Scientist: The target is a predicted DNA-binding protein of the MmcQ/YjbR family from Nonlabens.

Target sequence: MEVDQLQNYCLNKKGTTEEMPFDNETLVFKVMGKMFMLLGLGRWERGEQAINVKCDPQTAIELREQFDGVVVGAFHMSKKHWNTIRVNQSMPDVEVFTWIDHSYELVVSGMTKKLQAELKLLD

Starting minibinder: MRRFAKMSKAELLRYAQQKVDEEHFKDQVQVALSLRGHPEADRIHEMSFEEQVEFARKNMPEEQFIRLLASQ

Here is the predicted structure of the unmutated complex.
């Protein structure tokens, strides 16, 4: 799995933008302005191939237990709501994409109904 | 951008209370401060919203704080 595959997967989701709002080394994918996936390009280049995604708190705990050392509480965000997933490890790529989907859906479901309606109207 | 730079603390708080998604705001602040090496960035989750805004304002460059508010 490479960075461009992750970028394309995220950008194919409706209402998604790619930004670098914090520094010149952190990619942030937002749906309707709300973050759902972060990727540290600097860390990736240094061999730490990981993404940060939002996750249901109970599911997040279960994933960390199932994928010990591969799924951990997020480095830069609330560990209650965010996981760091180390890719190209024991988790299959198709499952990594599923957890990106989960994050996107969680962020969308937490938006106002007005924003959700606006998202539905996008092509 | 110039609009936010001229606001008083009270005006910024009123703007933030009307426009800012608190859960998203504190995630953004934590990322910003953590990437800057702030040792207590995760404390934001234990703060009131007013405290969160002041914490962000005091612990990052004014330009970055203004950009963060403008992106709401």
């Amino acid at each position: 799995m490479e960075v461009d595959q992750l970028q394309n997967y995220c950008l194919n989701k409706k209402g998604t933008t790619e930004e670098m709002p914090f520094d010149n080394e952190t990619l942030v994918f937002k749906v309707m302005g709300k973050m759902f996936m972060l990727l540290g390009l600097g860390r990736w280049e240094r061999g730490e191939q990981a993404i940060n995604v939002k996750c249901d708190p109970q599911t997040a705990i279960e994933l960390r237990e199932q994928f010990d050392g591969v799924v951990v509480g997020a480095f830069h965000m609330s560990k209650k709501h965010w996981n760091t997933i180390r890719v190209n490890q024991s988790m299959p790529d198709v499952e990594v994409f599923t957890w990106i989907d989960h994050s996107y859906e969680l962020v969308v479901s937490g938006m106002t109904k007005k924003l959700q309606a606006e998202l539905k109207l996008l092509d | 951008m110039r609009r936010f730079a001229k606001m008083s603390k009270a005006e910024l708080l009123r703007y933030a209370q009307q426009k800012v998604d608190e859960e998203h705001f504190k995630d953004q602040v934590q990322v910003a401060l953590s990437l800057r090496g702030h040792p207590e960035a995760d404390r934001i989750h234990e703060m009131s919203f007013e405290e969160q805004v002041e914490f962000a304002r005091k612990n990052m460059p004014e330009e970055q704080f203004i950009r963060l508010l403008a992106s709401q």

All structures and binding outcomes here come from computation, not from experiment.

What do the binder edits H24N and Q30H do?

Colleague: Computed binding goes up, and this mutant becomes the parent. Both sit in helix 3. N24 keeps a hydrogen bond to the target's M35 backbone and adds one to G33. H30 stays against target H76 and M77, though glutamine's backbone bonds disappear in this model. Binder Q28 also bonds to target K30. Neither edit can be credited alone.

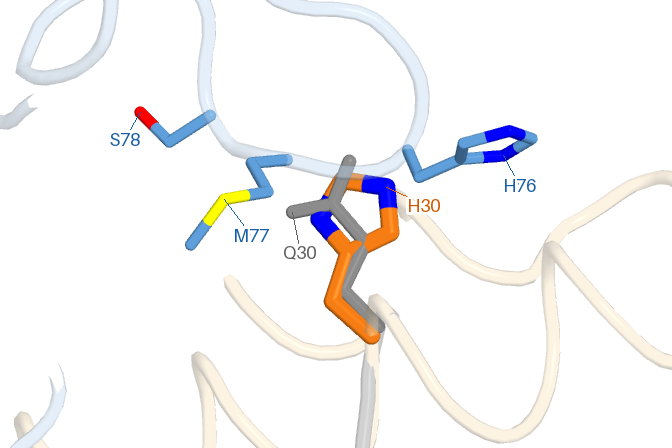
Q30H beside target H76, M77 and S78, with the old side chain gray, the new one orange and target residues blue. In every panel, a dashed line is a polar contact in that particular model; the text goes by what most predictions agree on, which may be fewer bonds.

Scientist: What about L35S with Q64W?

Colleague: That is a far poorer predicted binder, with no reliable placement on the target. L35 lay against target F22 and H76, while Q64, in helix 6, only grazed F22. Losing leucine's hydrophobic cover or adding tryptophan's bulk could be responsible.

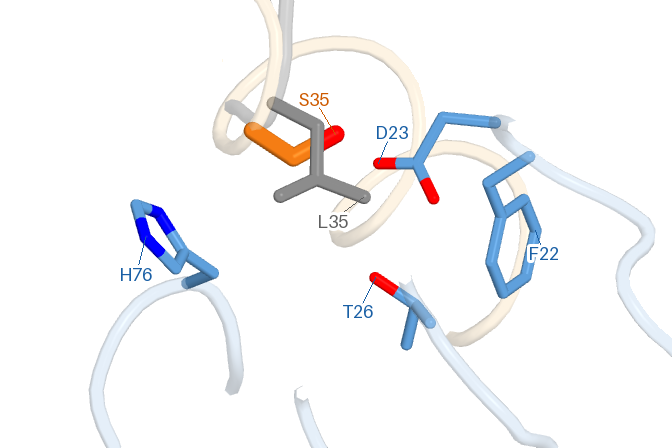
L35S with target F22, D23, T26 and H76.

Scientist: And Q28E, F49L and R67Y?

Colleague: This is a better predicted binder, so all three carry forward into the new parent. E28 still lies against target F22 and M35, but its bond to target K30 becomes a salt bridge. Unlike arginine, Y67 in helix 6 engages the target, bonding to E19 and resting on P21. Binder D27 and L68 also settle against target W82 and F22, respectively. Position 49 makes no lasting contact either way, so the other edits are likelier contributors.

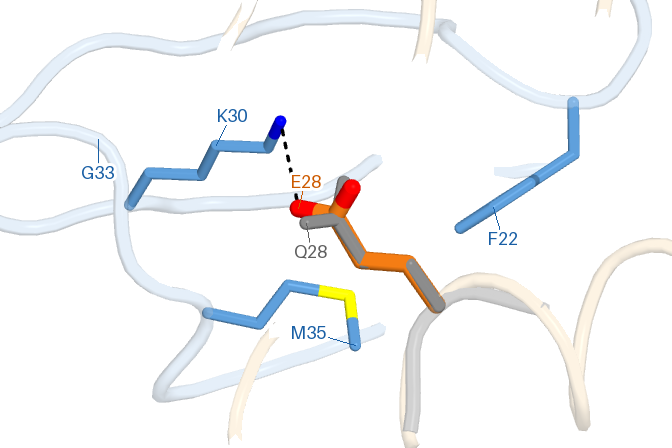
Q28E with target F22, K30, G33 and M35.

Scientist: How do V31T and S34D fare?

Colleague: Computed binding is essentially unchanged, and the parent stays. V31 nestles among target F22, L38 and M77. The similarly shaped but polar threonine keeps F22 and bonds to the H76 backbone, leaving L38 and M77. D34 bonds to target H76 as serine did, while binder H30 loses touch with that histidine.

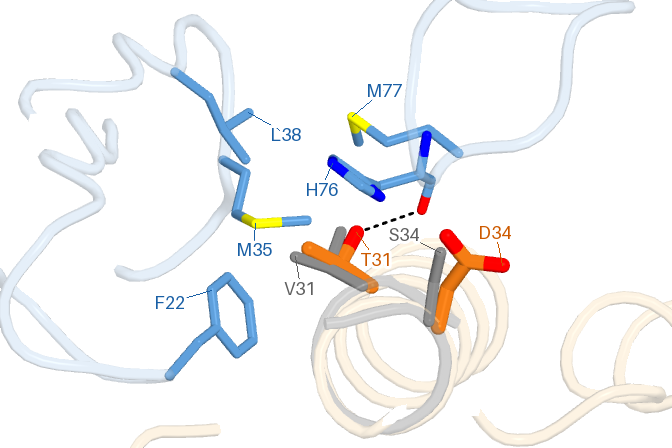
V31T and S34D with target F22, L38, H76 and M77.

Scientist: What happens with D27F and Y67H?

Colleague: Computed binding drops sharply. F27 spreads over target M35, M77 and W82 but cannot make aspartate's hydrogen bond to W82. The shorter H67 loses target E19 and only brushes P21. Binder D21 and N24 also loosen their hold around target K34 and M35. The added hydrophobic contact apparently cannot replace these interactions.

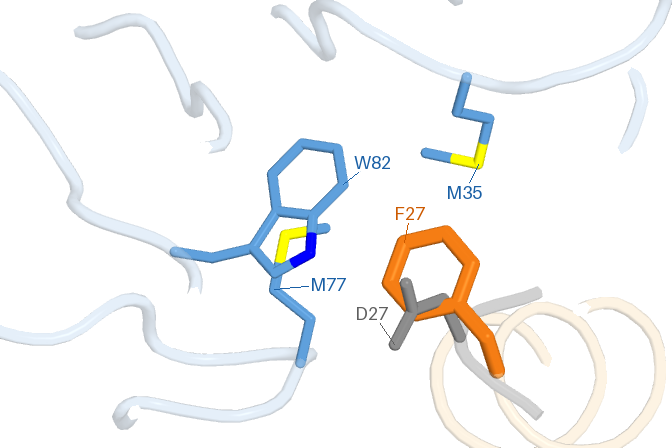
D27F with target M35, M77 and W82.

Scientist: Suppose the edits are H45Q, Y67I and L68Y?

Colleague: They give a much poorer predicted binder. Q45, in helix 4, touches target S78 just as histidine did. But I67 and Y68 have no stable contacts, so their hold on target E19, P21 and F22 is gone. That points toward the helix 6 edits.

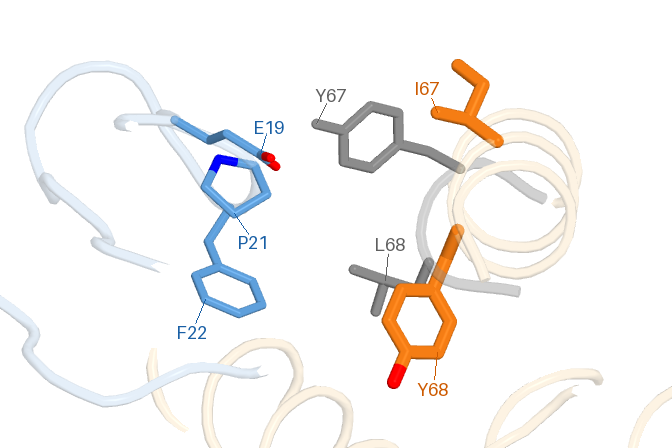
L68Y and Y67I with target E19, P21 and F22.

Scientist: What about H30N, Y67N and L68M?

Colleague: Computed binding goes down. In the current parent, H30 lies against target H76 and M77 and bonds to the S78 backbone. The smaller asparagine keeps only M77. N67 falls out of contact and M68 merely skims target F22, so the cost could be shared.

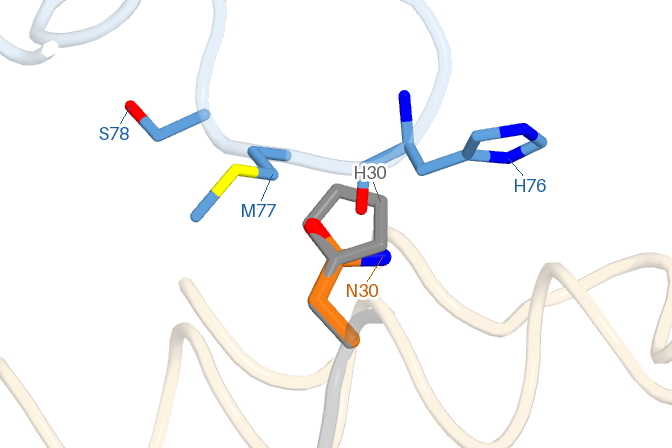
H30N with target H76, M77 and S78.

Scientist: And D27Q, E28R and V31T?

Colleague: Here computed binding falls a long way. Q27 leaves target W82 for M77 and the S78 backbone. R28 keeps the nonpolar contacts but replaces the salt bridge with a positive charge near target K30, which is probably unfavorable. Binder D21 and N24 lose contacts too. T31 behaves as it did in a tolerated mutant, so removing the acidic side chains is the likelier cause.

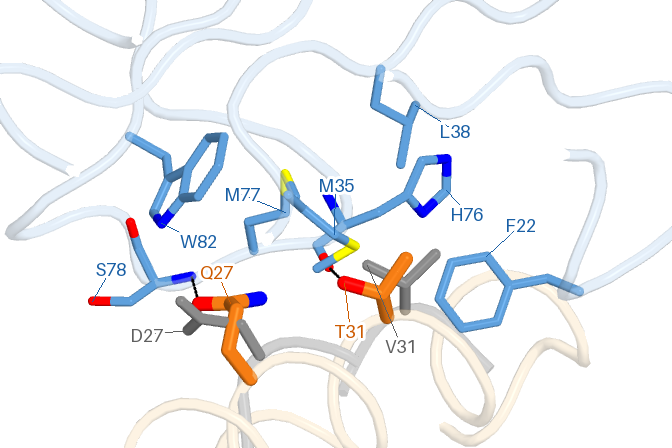
V31T and D27Q with target F22, M77, S78 and W82.

Scientist: How does V31T do with H45Q?

Colleague: Computed binding holds about level, and the parent is kept. T31 again trades target L38 and M77 for a side-chain bond to the H76 backbone, and binder H30 again leaves H76. Q45 preserves the contact with target S78. Both positions seem to accept these modest changes.

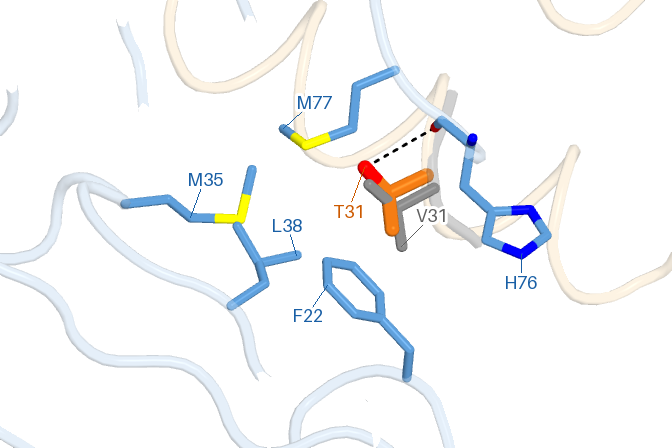
V31T with target F22, L38, H76 and M77.

Scientist: What comes of D27T and S71N?

Colleague: The mutant is a poorer predicted binder. T27 touches target M35 and W82 without the hydrogen bond to W82. N71 loses serine's faint contact with target K30 and G33. The bonds from binder H30 to S78 and Y67 to E19 also vanish, so the effect may extend beyond the edited sites.

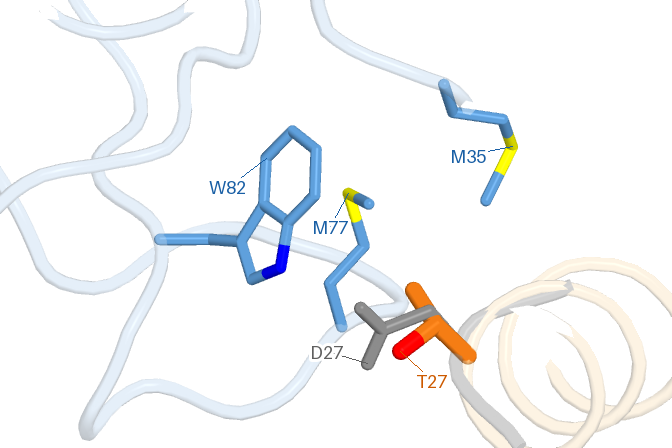
D27T with target M35, M77 and W82.

Scientist: What if N24H restores the histidine, alongside S34A?

Colleague: Computed binding declines. H24 still touches target K34 and bonds to the G33 and M35 backbone, so its own contacts don't explain the drop. A34 stays against target H76 but lacks the hydroxyl to bond with it, a plausible cost. Binder D21 also sits less closely against target K34, and L68 leaves F22.

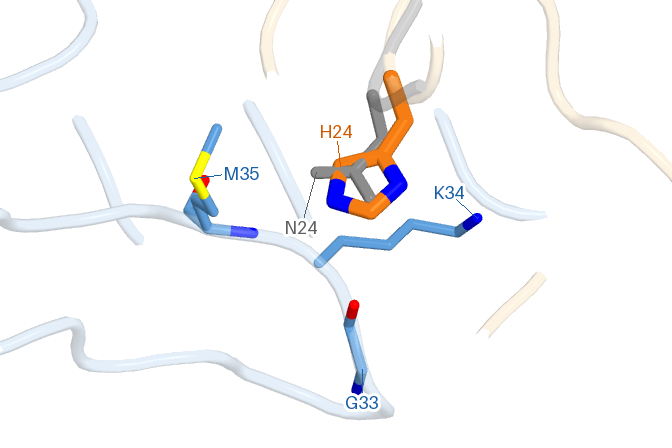
N24H with target G33, K34 and M35.

Scientist: What do D21E, H30F and A32M do?

Colleague: They make a far poorer predicted binder. E21, in a loop, keeps the salt bridge to target K34 but fits less snugly. F30 covers target H76 and M77, yet its ring cannot bond to S78. M32 meets target F22 as alanine did, and its bulk may shift helix 3, since binder N24 loses its M35 bond and D27 its close fit against W82.

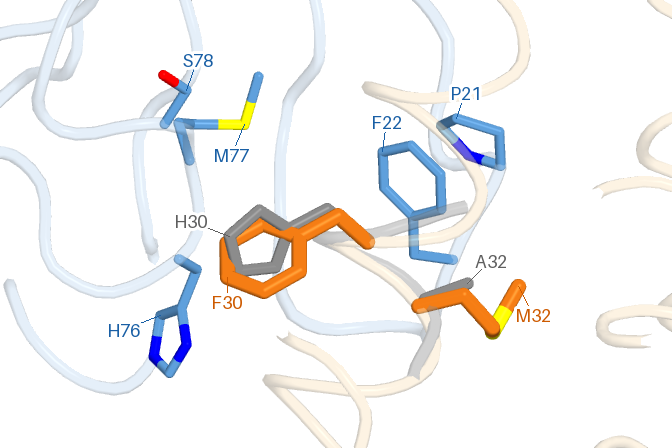
H30F and A32M with target F22, H76, M77 and S78.

Scientist: And E28F with S34N?

Colleague: Computed binding goes down steeply. F28 adds target P21 to its nonpolar contacts but gives up the salt bridge to K30, which bonds to binder Y67 instead. N34 retains serine's interactions with target H76, making position 28 the likelier cause. Binder N24 also loses its bond to target M35, and L68 leaves F22.

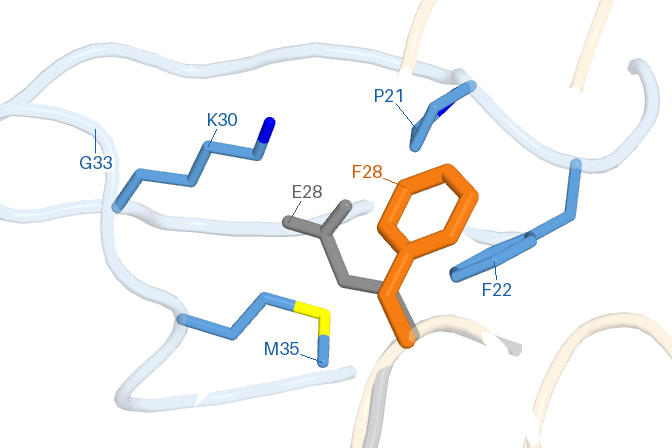
E28F with target P21, F22, K30 and M35.

Scientist: How about H30E and Y67F?

Colleague: That mutant is a poorer predicted binder. E30 reproduces histidine's contacts, though it adds a negative charge. F67 still rests on target P21, but without a hydroxyl it cannot bond to E19. This suggests tyrosine offers more than its ring, although H30E may contribute, and binder D27 also fits less closely against target W82.

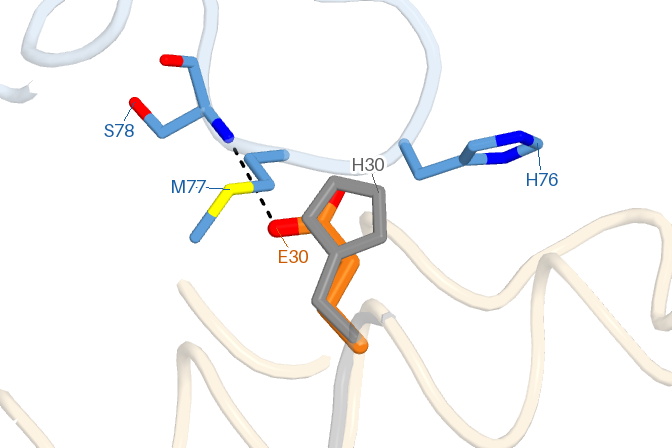
H30E with target H76, M77 and S78.

Scientist: What about H30G, V31A and Y67V?

Colleague: Computed binding is much lower. G30 hardly reaches target H76, and glycine tends to destabilize helices. A31 keeps target F22 and the backbone bond with H76 but is too short for L38 and M77. V67 makes no lasting contact, and binder L68 leaves F22. New contacts from binder D27 and L35 apparently cannot compensate.

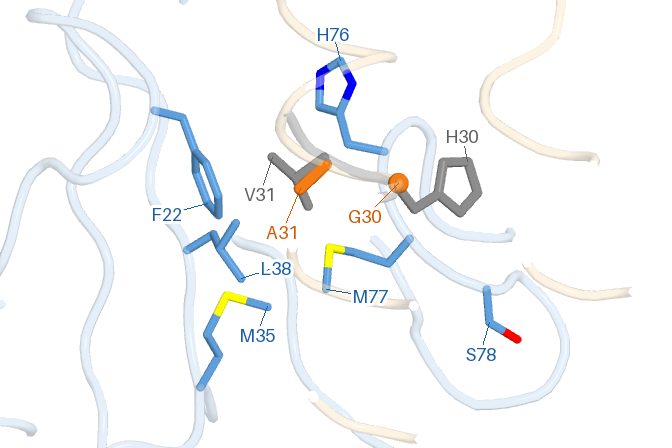
V31A and H30G with target F22, L38, H76 and M77.

Scientist: And E28Q, V31H and Q64R?

Colleague: The result is a much poorer predicted binder. Q28 reduces the salt bridge with target K30 to a neutral hydrogen bond. H31 keeps valine's contacts and presses against target H76, possibly crowding the site. R64 bonds to the target's P21 and F22 backbone, as the parent's glutamine does, but binder Y67 loses E19 and L68 loses F22. The edits' separate effects remain unclear.

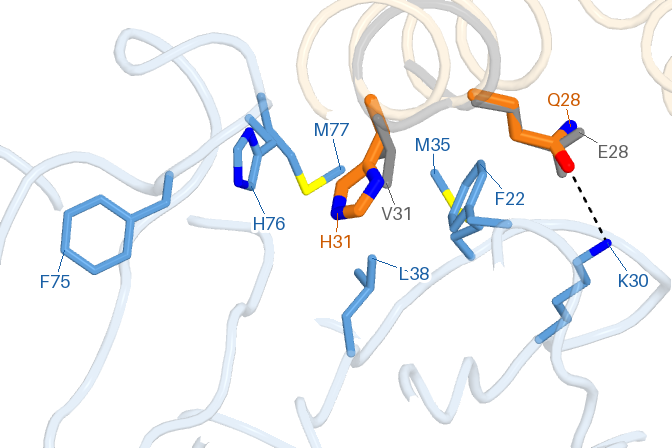
V31H and E28Q with target F22, K30, L38 and H76.

Scientist: Which design comes out best overall?

Colleague: The parent carrying H24N, Q28E, Q30H, F49L and R67Y. It is a better predicted binder than the start, with a confidently modelled interface.

Final sequence: MRRFAKMSKAELLRYAQQKVDEENFKDEVHVALSLRGHPEADRIHEMSLEEQVEFARKNMPEEQFIYLLASQ

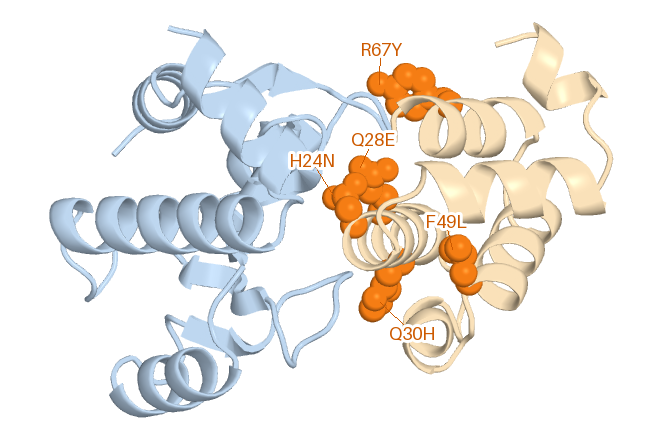
The final complex, with the target pale blue, the binder pale orange and side chains that differ from the start as orange spheres.

Scientist: So what does this target want from a binder?

Colleague: The predictions favor nonpolar cover for target F22, supplied by binder V31, A32, L35 and L68, surrounded by well-matched polar groups. Binder D21 and E28 pair with target K34 and K30, D27 bonds to W82, and N24 to the M35 backbone. Binder H30 lies along target H76 to S78, and position 34 seems to want a hydrogen-bonding partner for H76. In helix 6, Q64 bonds to the target's backbone, while Y67 offers a ring to P21 and a hydroxyl to E19.

Threonine at 31, aspartate at 34 and glutamine at 45 appear tolerated. The predictions disfavor replacing the acids at 27 and 28, even with aromatics that touch more of the target, as well as giving up Y67 or stripping side chains from the middle of helix 3. Since the edits always come in combination, these preferences at single positions remain inferences.